# Mutating a minibinder against a Parachlamydiaceae glyoxalase

The target is a glyoxalase from Parachlamydiaceae.

Target sequence: MRTYHHLGIPTKEAKEGETYHANLKFSSTPFGANEFRIQWHRFDDDCEFNEIVKTIPHVAFKVDDLEAEIQDKIVVFGPYSPIKGFRAAMIITDDGFPIEFIETDLTDEKLIALEGKEALNINNINIK

Starting binder sequence: SKEEELAELKAELMRHLKRFERLIKRFNESGGADEDEMMREIAKEARKIAKVIRKIEKVQAEL

Backbone model:
Amino acid sequence: MRTYHHLGIPTKEAKEGETYHANLKFSSTPFGANEFRIQWHRFDDDCEFNEIVKTIPHVAFKVDDLEAEIQDKIVVFGPYSPIKGFRAAMIITDDGFPIEFIETDLTDEKLIALEGKEALNINNINIK
Amino acid sequence: SKEEELAELKAELMRHLKRFERLIKRFNESGGADEDEMMREIAKEARKIAKVIRKIEKVQAEL
């Protein structure tokens, strides 16, 4: 089962409430800060994430089994675990739309409380 | 004027955001039917939202 989680949008403007992740050289806002669950991402020029992540919006869906969801997909980023108990991977459709799948037992309330308070840990990022 | 262009773009953005919200509601209520096509429609609308946002940012920078 898939449920909508957030809309990730790259921006060049500093956003109120953003947290800077110095180890990864980008800023993000919490998905719970607005009614549309928009999460803004702002990347330093020397951020090493791939161009799809840095330039194209993605829609994220929560799933029950991340490996099952990506098994037959073109994975362009991840799987990765930015915080304990939360795993994600980004795929791209054959017509070019990035979609992120998220596997987590953490509630939205817990995730919002943790956003910006922990260093991101992206141990298995596949940077191309 | 640039102020009028910005107001029109913000109205356009709101229309796309409301459409996005309706697409998400339909997806959540679907019970799993046609999920791949619905996800594609949602991602397509997200691309339109981002495009309008880029236009707004450009106009704001010109003010």

The structures and binding effects described here may be plausible, but they are computed predictions and have not been measured.

## Trial 1: M39L and R40K

M39L with R40K is predicted to be neutral, so the starting design stays. In the binder's second helix, Leu39 keeps methionine's contacts with target Phe61 and Ile99 but loses Arg2 and Phe101. Lys40 gives up arginine's salt bridge to target Asp95 and its packing on Phe97. These contacts may be dispensable, or new packing elsewhere may compensate.

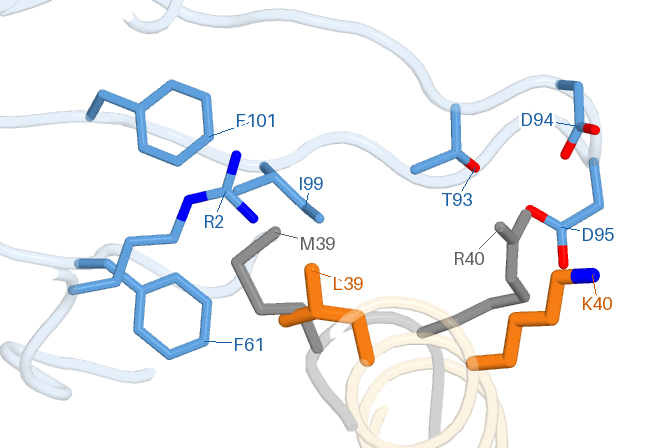
M39L and R40K near target Arg2, Phe61, Asp95 and Ile99, with old side chains gray, new ones orange and target residues blue. Throughout, dashed lines are the polar contacts of just the one model drawn; only those that persist from model to model count as bonds in the text.

## Trial 2: E21R, F27K, I42E and E57F

With E21R, F27K, I42E and E57F, predicted affinity decreases sharply. The variant cannot be placed reliably on the target, so only the old contacts offer clues. Binder Phe27 and Ile42 both lie against target Phe61, and putting charges on that nonpolar surface is probably costly. Phe57 also cannot make glutamate's hydrogen bond to target Thr11.

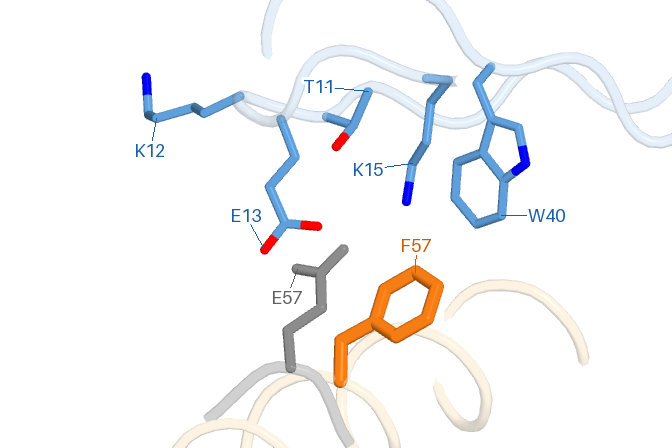
E57F beside target Thr11, Glu13 and Trp40.

## Trial 3: E21K and R47Y

The pair E21K and R47Y is predicted to be beneficial, giving a new best design so far. In the first helix, binder Glu21 sits near the like charge of target Glu35; lysine turns this into a salt bridge and still touches Phe36. Binder Tyr47 loses arginine's hydrogen bond to the target's Gly96 backbone, keeps Pro57 and Phe97, and adds Ile56. The charge reversal is an appealing explanation, although neither mutation is tested alone.

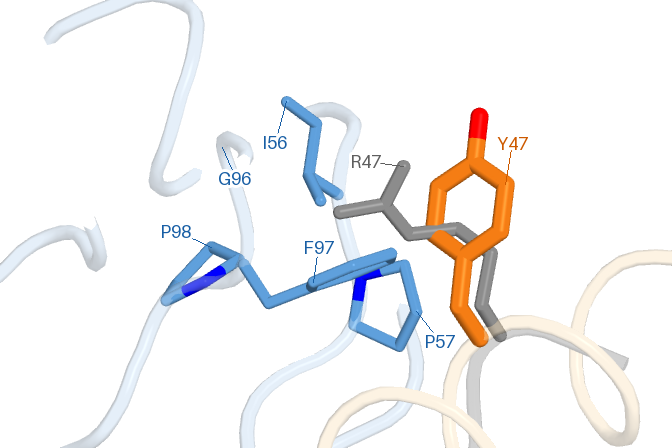
R47Y among target Ile56, Pro57, Gly96 and Phe97.

## Trial 4: M39Y, R40H, A43F and K44V

Together, M39Y, R40H, A43F and K44V are predicted to be strongly deleterious. Binder Tyr39 gains a hydrogen bond to target Arg2, but the salt bridges from binder positions 36 and 40 disappear, and Val44 loses lysine's contact with target Phe97. Binder Phe43 meets target Phe97 and Pro98, whereas alanine touches Ile99. Two new rings a helical turn apart may be too bulky here.

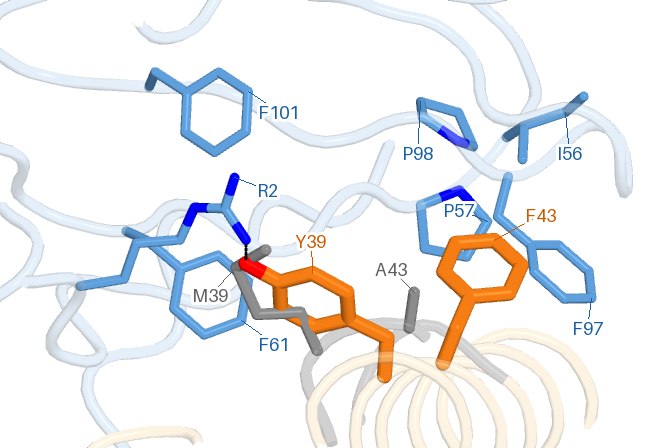
M39Y and A43F with target Arg2, Phe61, Phe97 and Pro98.

## Trial 5: E35K, M39L, I42R and E57K

Combining E35K, M39L, I42R and E57K greatly decreases predicted affinity. No dependable binding arrangement emerges. Lysine at binder position 35 would face target Arg2, replacing a salt bridge with repulsion, while Arg42 would bring a charge onto target Val59 and Phe61. Both charge signs at position 42 have now accompanied large losses, suggesting that it needs a hydrophobic residue.

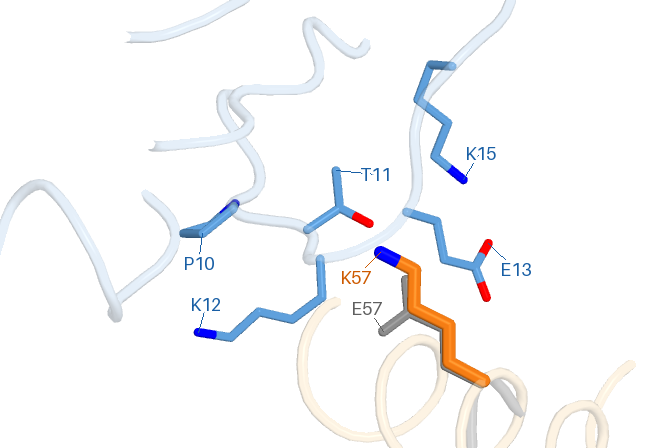
E57K near target Thr11, Glu13 and Lys15, with the variant laid onto the earlier design's pose.

## Trial 6: I24F and F27Q

I24F and F27Q bring a large decrease in predicted affinity. Binder Phe24 rests on target Tyr4, as isoleucine does. Gln27 makes a hydrogen bond to the target's Arg2 backbone but gives up phenylalanine's packing against Arg2, Thr3 and Phe61. Binder Glu35 also loses its salt bridge. The polar contact probably cannot replace the ring, though extra bulk at position 24 may contribute.

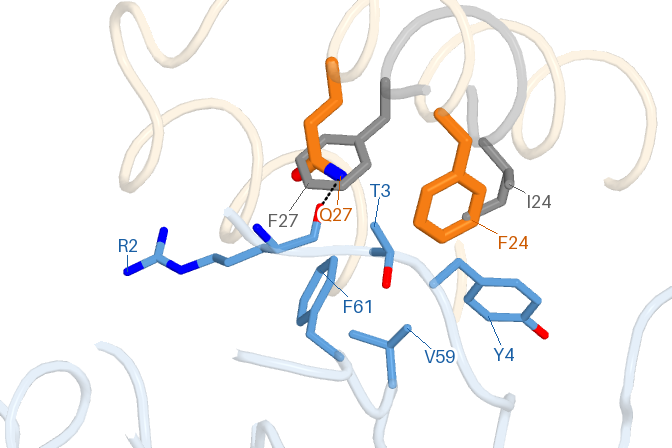
F27Q and I24F alongside target Arg2, Thr3, Tyr4 and Phe61.

## Trial 7: I24T and Q60R

With I24T and Q60R, predicted affinity increases, and both mutations are carried forward. Near the binder's C-terminus, Gln60 only grazes target Glu13, whereas arginine forms a salt bridge with it, despite the nearby positive charge of target Lys15. The smaller Thr24 stays against target Tyr4, and binder Asn28 now touches Thr3 and hydrogen-bonds to the Tyr4 backbone. Either region could account for the gain.

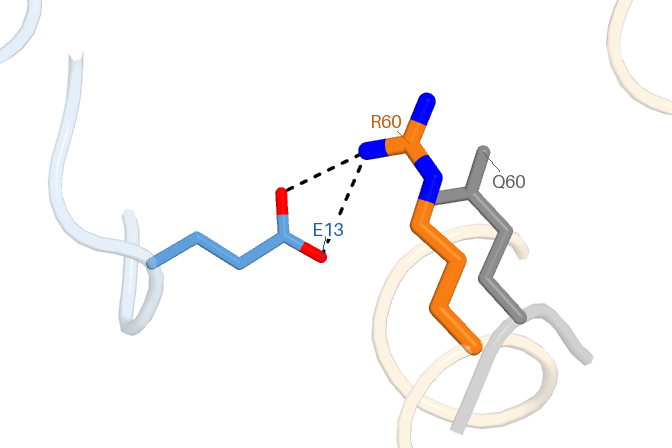
Q60R next to target Glu13.

## Trial 8: L13F and A43L

L13F and A43L leave predicted affinity about the same and are set aside. Binder Phe13 just brushes target Trp40, where leucine has no lasting contact. Leu43 keeps alanine's contact with target Phe97 and extends to Val59 and Ile99, a suitably nonpolar setting. Meanwhile binder Ala46 loses target Leu7 and binder Ile53 loses Ile9, which may cancel any benefit.

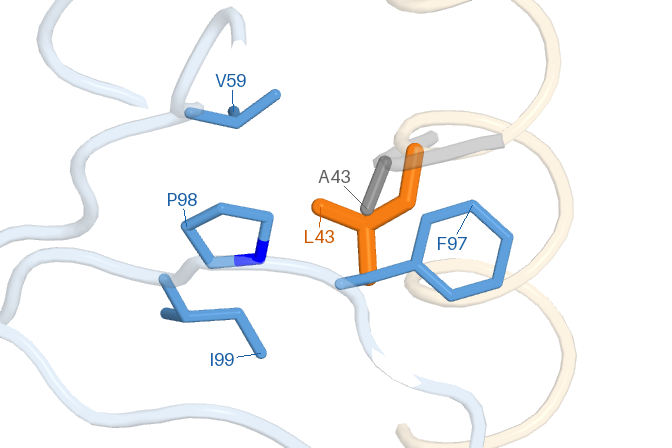
A43L among target Val59, Phe97, Pro98 and Ile99.

## Trial 9: A46F and E57Q

The combination of A46F and E57Q is predicted to be highly deleterious. Binder Ala46 touches only target Leu7; phenylalanine also reaches Pro57, His58, Val59 and Pro98. However, binder Phe20 and Ile42 both lose Val59, so the ring may wedge its neighbors away. Gln57 also loses glutamate's hydrogen bond to target Thr11. A residue can gain contacts while the design as a whole suffers.

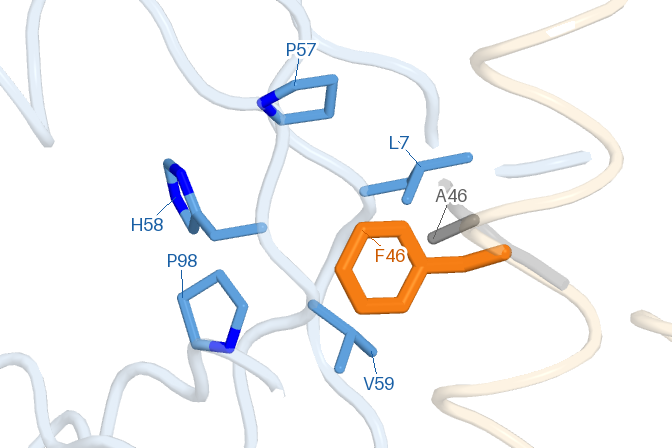
A46F with target Leu7, Pro57, His58, Val59 and Pro98.

## Trial 10: K18Y, S30A, A43L and I53A

K18Y, S30A, A43L and I53A increase predicted affinity, and all four enter the best design so far. Binder Lys18 has no stable partner, but tyrosine hydrogen-bonds to target Glu35 and lies against Phe36, using both its hydroxyl and its ring. Leu43 again reaches target Val59 and Ile99. Ala53 keeps target Trp40 but loses Ile9, and position 30 stays off the interface. Since A43L belongs to a neutral pair in trial 8, Tyr18 is a likely contributor, though an unproven one.

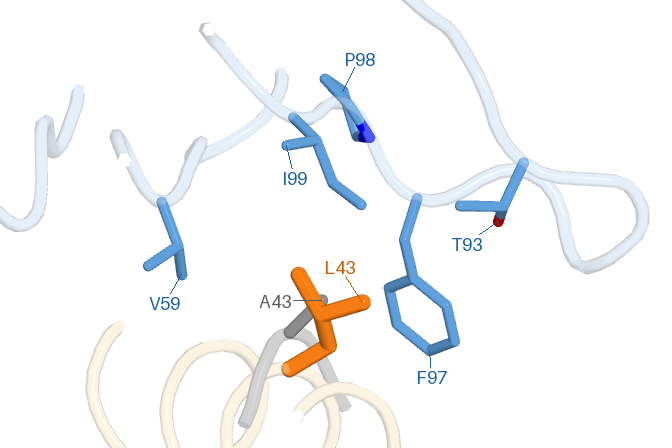
A43L near target Val59, Thr93, Phe97 and Ile99.

## Trial 11: H16L and K55Q

H16L plus K55Q is predicted to be neutral, and neither is kept. These binder positions, one in each helix, make no sustained contact with the target before or after mutation, which fits the unchanged result.

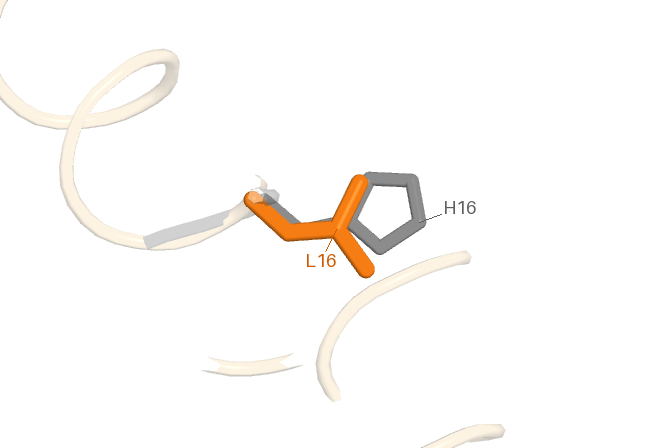
H16L, with no target residue close enough to draw.

## Trial 12: L13F and D34N

After L13F and D34N, predicted affinity is essentially unchanged, so the best design so far stands. Unlike leucine, binder Phe13 settles against target Trp40, while position 34 in the binder's loop remains out of contact. Binder Met14 and Leu17 gain packing too. The contacts do not explain why this brings no benefit.

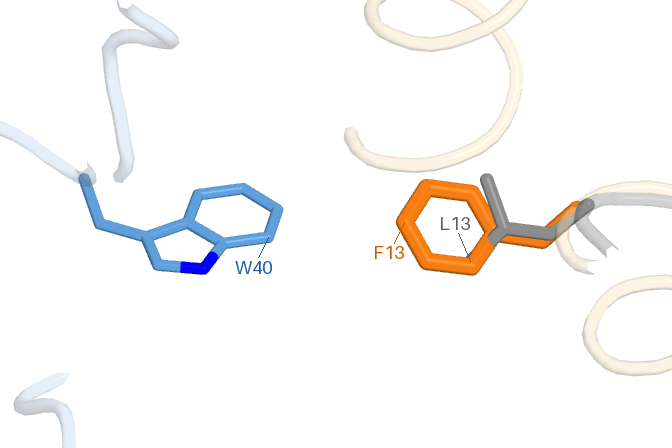
L13F beside target Trp40.

## Trial 13: L17F, F20L, G31P and E57K

Introducing L17F, F20L, G31P and E57K decreases predicted affinity steeply. Some changes look helpful: binder Phe17 adds target Tyr4, and Lys57 forms a salt bridge with target Glu13 while still bonding to Thr11. But Lys57 also approaches the like charge of target Lys15, and Leu20 loses phenylalanine's contact with target Leu7. Proline at position 31 may strain the binder's loop. The trial cannot separate these costs.

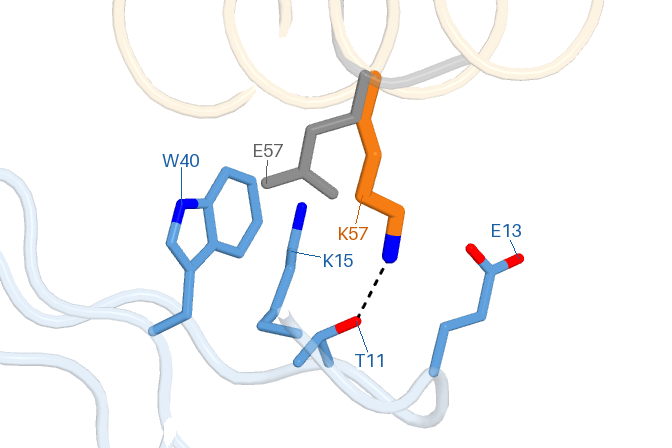
E57K near target Thr11, Glu13 and Lys15, with the old binder laid onto the new pose.

## Trial 14: K25Q and K58E

K25Q and K58E make no appreciable difference to predicted affinity and are dropped. They make the binder more negative, but neither the old nor the new side chains engage the target. Charge seems to matter little at these sites.

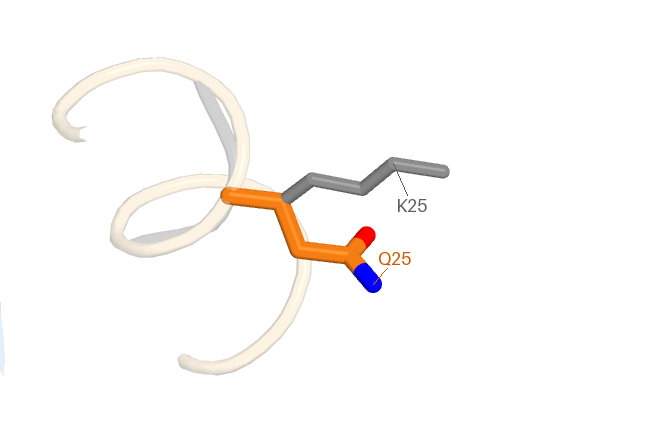
K25Q, with no target residue near enough to show.

## Trial 15: R26D and K58E

Pairing R26D with K58E is predicted to be neutral, leaving the best design so far in place. Both mutations turn a positive binder residue negative. Unlike position 21, neither site has a steady partner on the target, which probably explains the tolerance.

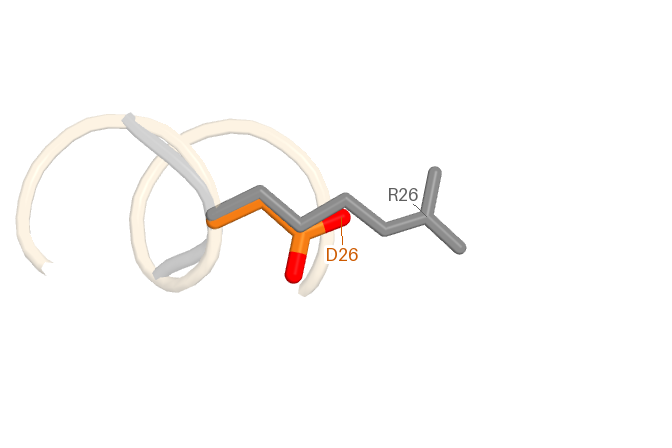
R26D, with no target residue within drawing range.

## Trial 16: N28V and A46M

N28V and A46M are predicted to be severely deleterious. Binder Val28 still touches target Thr3, but its side chain cannot make asparagine's hydrogen bond to the Tyr4 backbone. Met46 reaches beyond target Leu7 to Pro57, His58 and Val59, and binder Ile42 loses Val59, as in trial 9. The repeat suggests crowding at position 46, although each of these trials also removes a hydrogen bond.

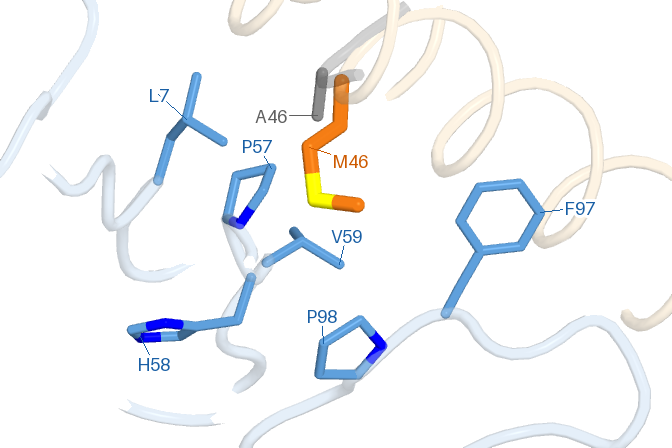
A46M among target Leu7, Pro57, His58 and Val59.

## Trial 17: D34N and M39L

With D34N and M39L, predicted affinity holds roughly level, and the pair is not adopted. Binder position 34 again has no partner. Leu39 loses methionine's contact with target Arg2 but retains Phe61 and Ile99, so, as in trial 1, either aliphatic side chain appears adequate.

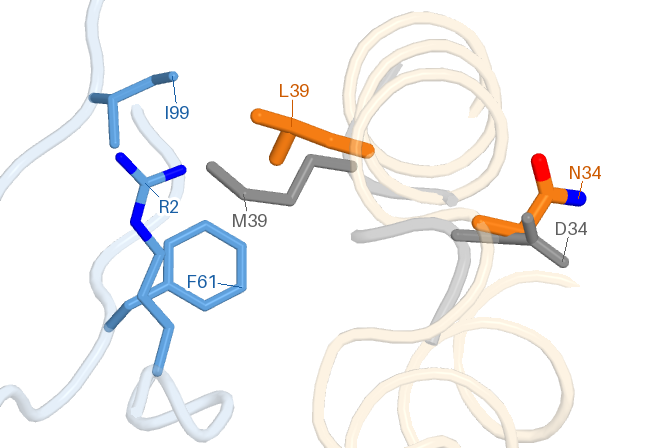
M39L and D34N with target Arg2, Phe61 and Ile99.

## The final design and what the target wants

The best design overall comes from trial 10 and carries K18Y, E21K, I24T, S30A, A43L, R47Y, I53A and Q60R. Its predicted affinity is far higher than that of the starting design, and its interface is modelled with confidence.

Final binder sequence: SKEEELAELKAELMRHLYRFKRLTKRFNEAGGADEDEMMREILKEAYKIAKVARKIEKVRAEL

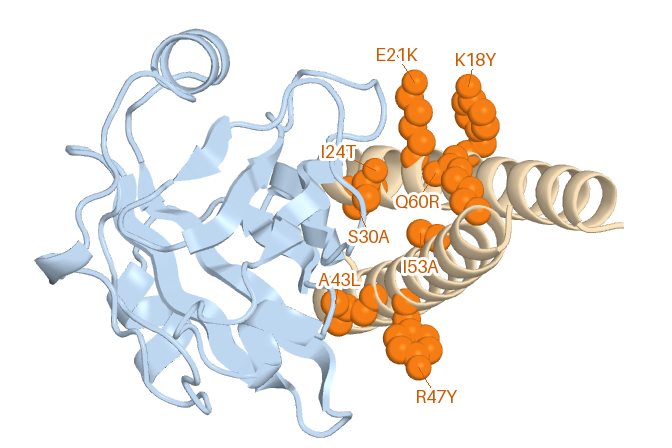
The final complex, with the target pale blue, the binder pale orange and side chains that differ from the start as orange spheres.

Because mutations always come in groups here, the preferences of single positions are inferences. The predictions favor hydrophobic cover for the target's strands around Tyr4, Leu7, Val59, Phe61, Phe97 and Ile99. On the binder, that means phenylalanine at 20 and 27, isoleucine at 42, methionine or leucine at 39, and a small alanine at 46. Leucine fits at 43 and tyrosine at 47.

Around this core, the predictions favor matched polar partners. Binder Tyr18 and Lys21 engage target Glu35 and Phe36, binder Glu35 pairs with target Arg2, and binder Arg60 pairs with target Glu13. Binder Asn28 and Glu57 supply hydrogen bonds to the target's Tyr4 backbone and Thr11, respectively.

The predictions argue against charge at binder position 42, polar residues at 27 and bulk at 46. Every variant that replaces Glu57 also fares badly, though always alongside other suspect mutations. Changes at noncontacting positions such as 16, 25, 26, 34, 55 and 58 are expected to do little for affinity.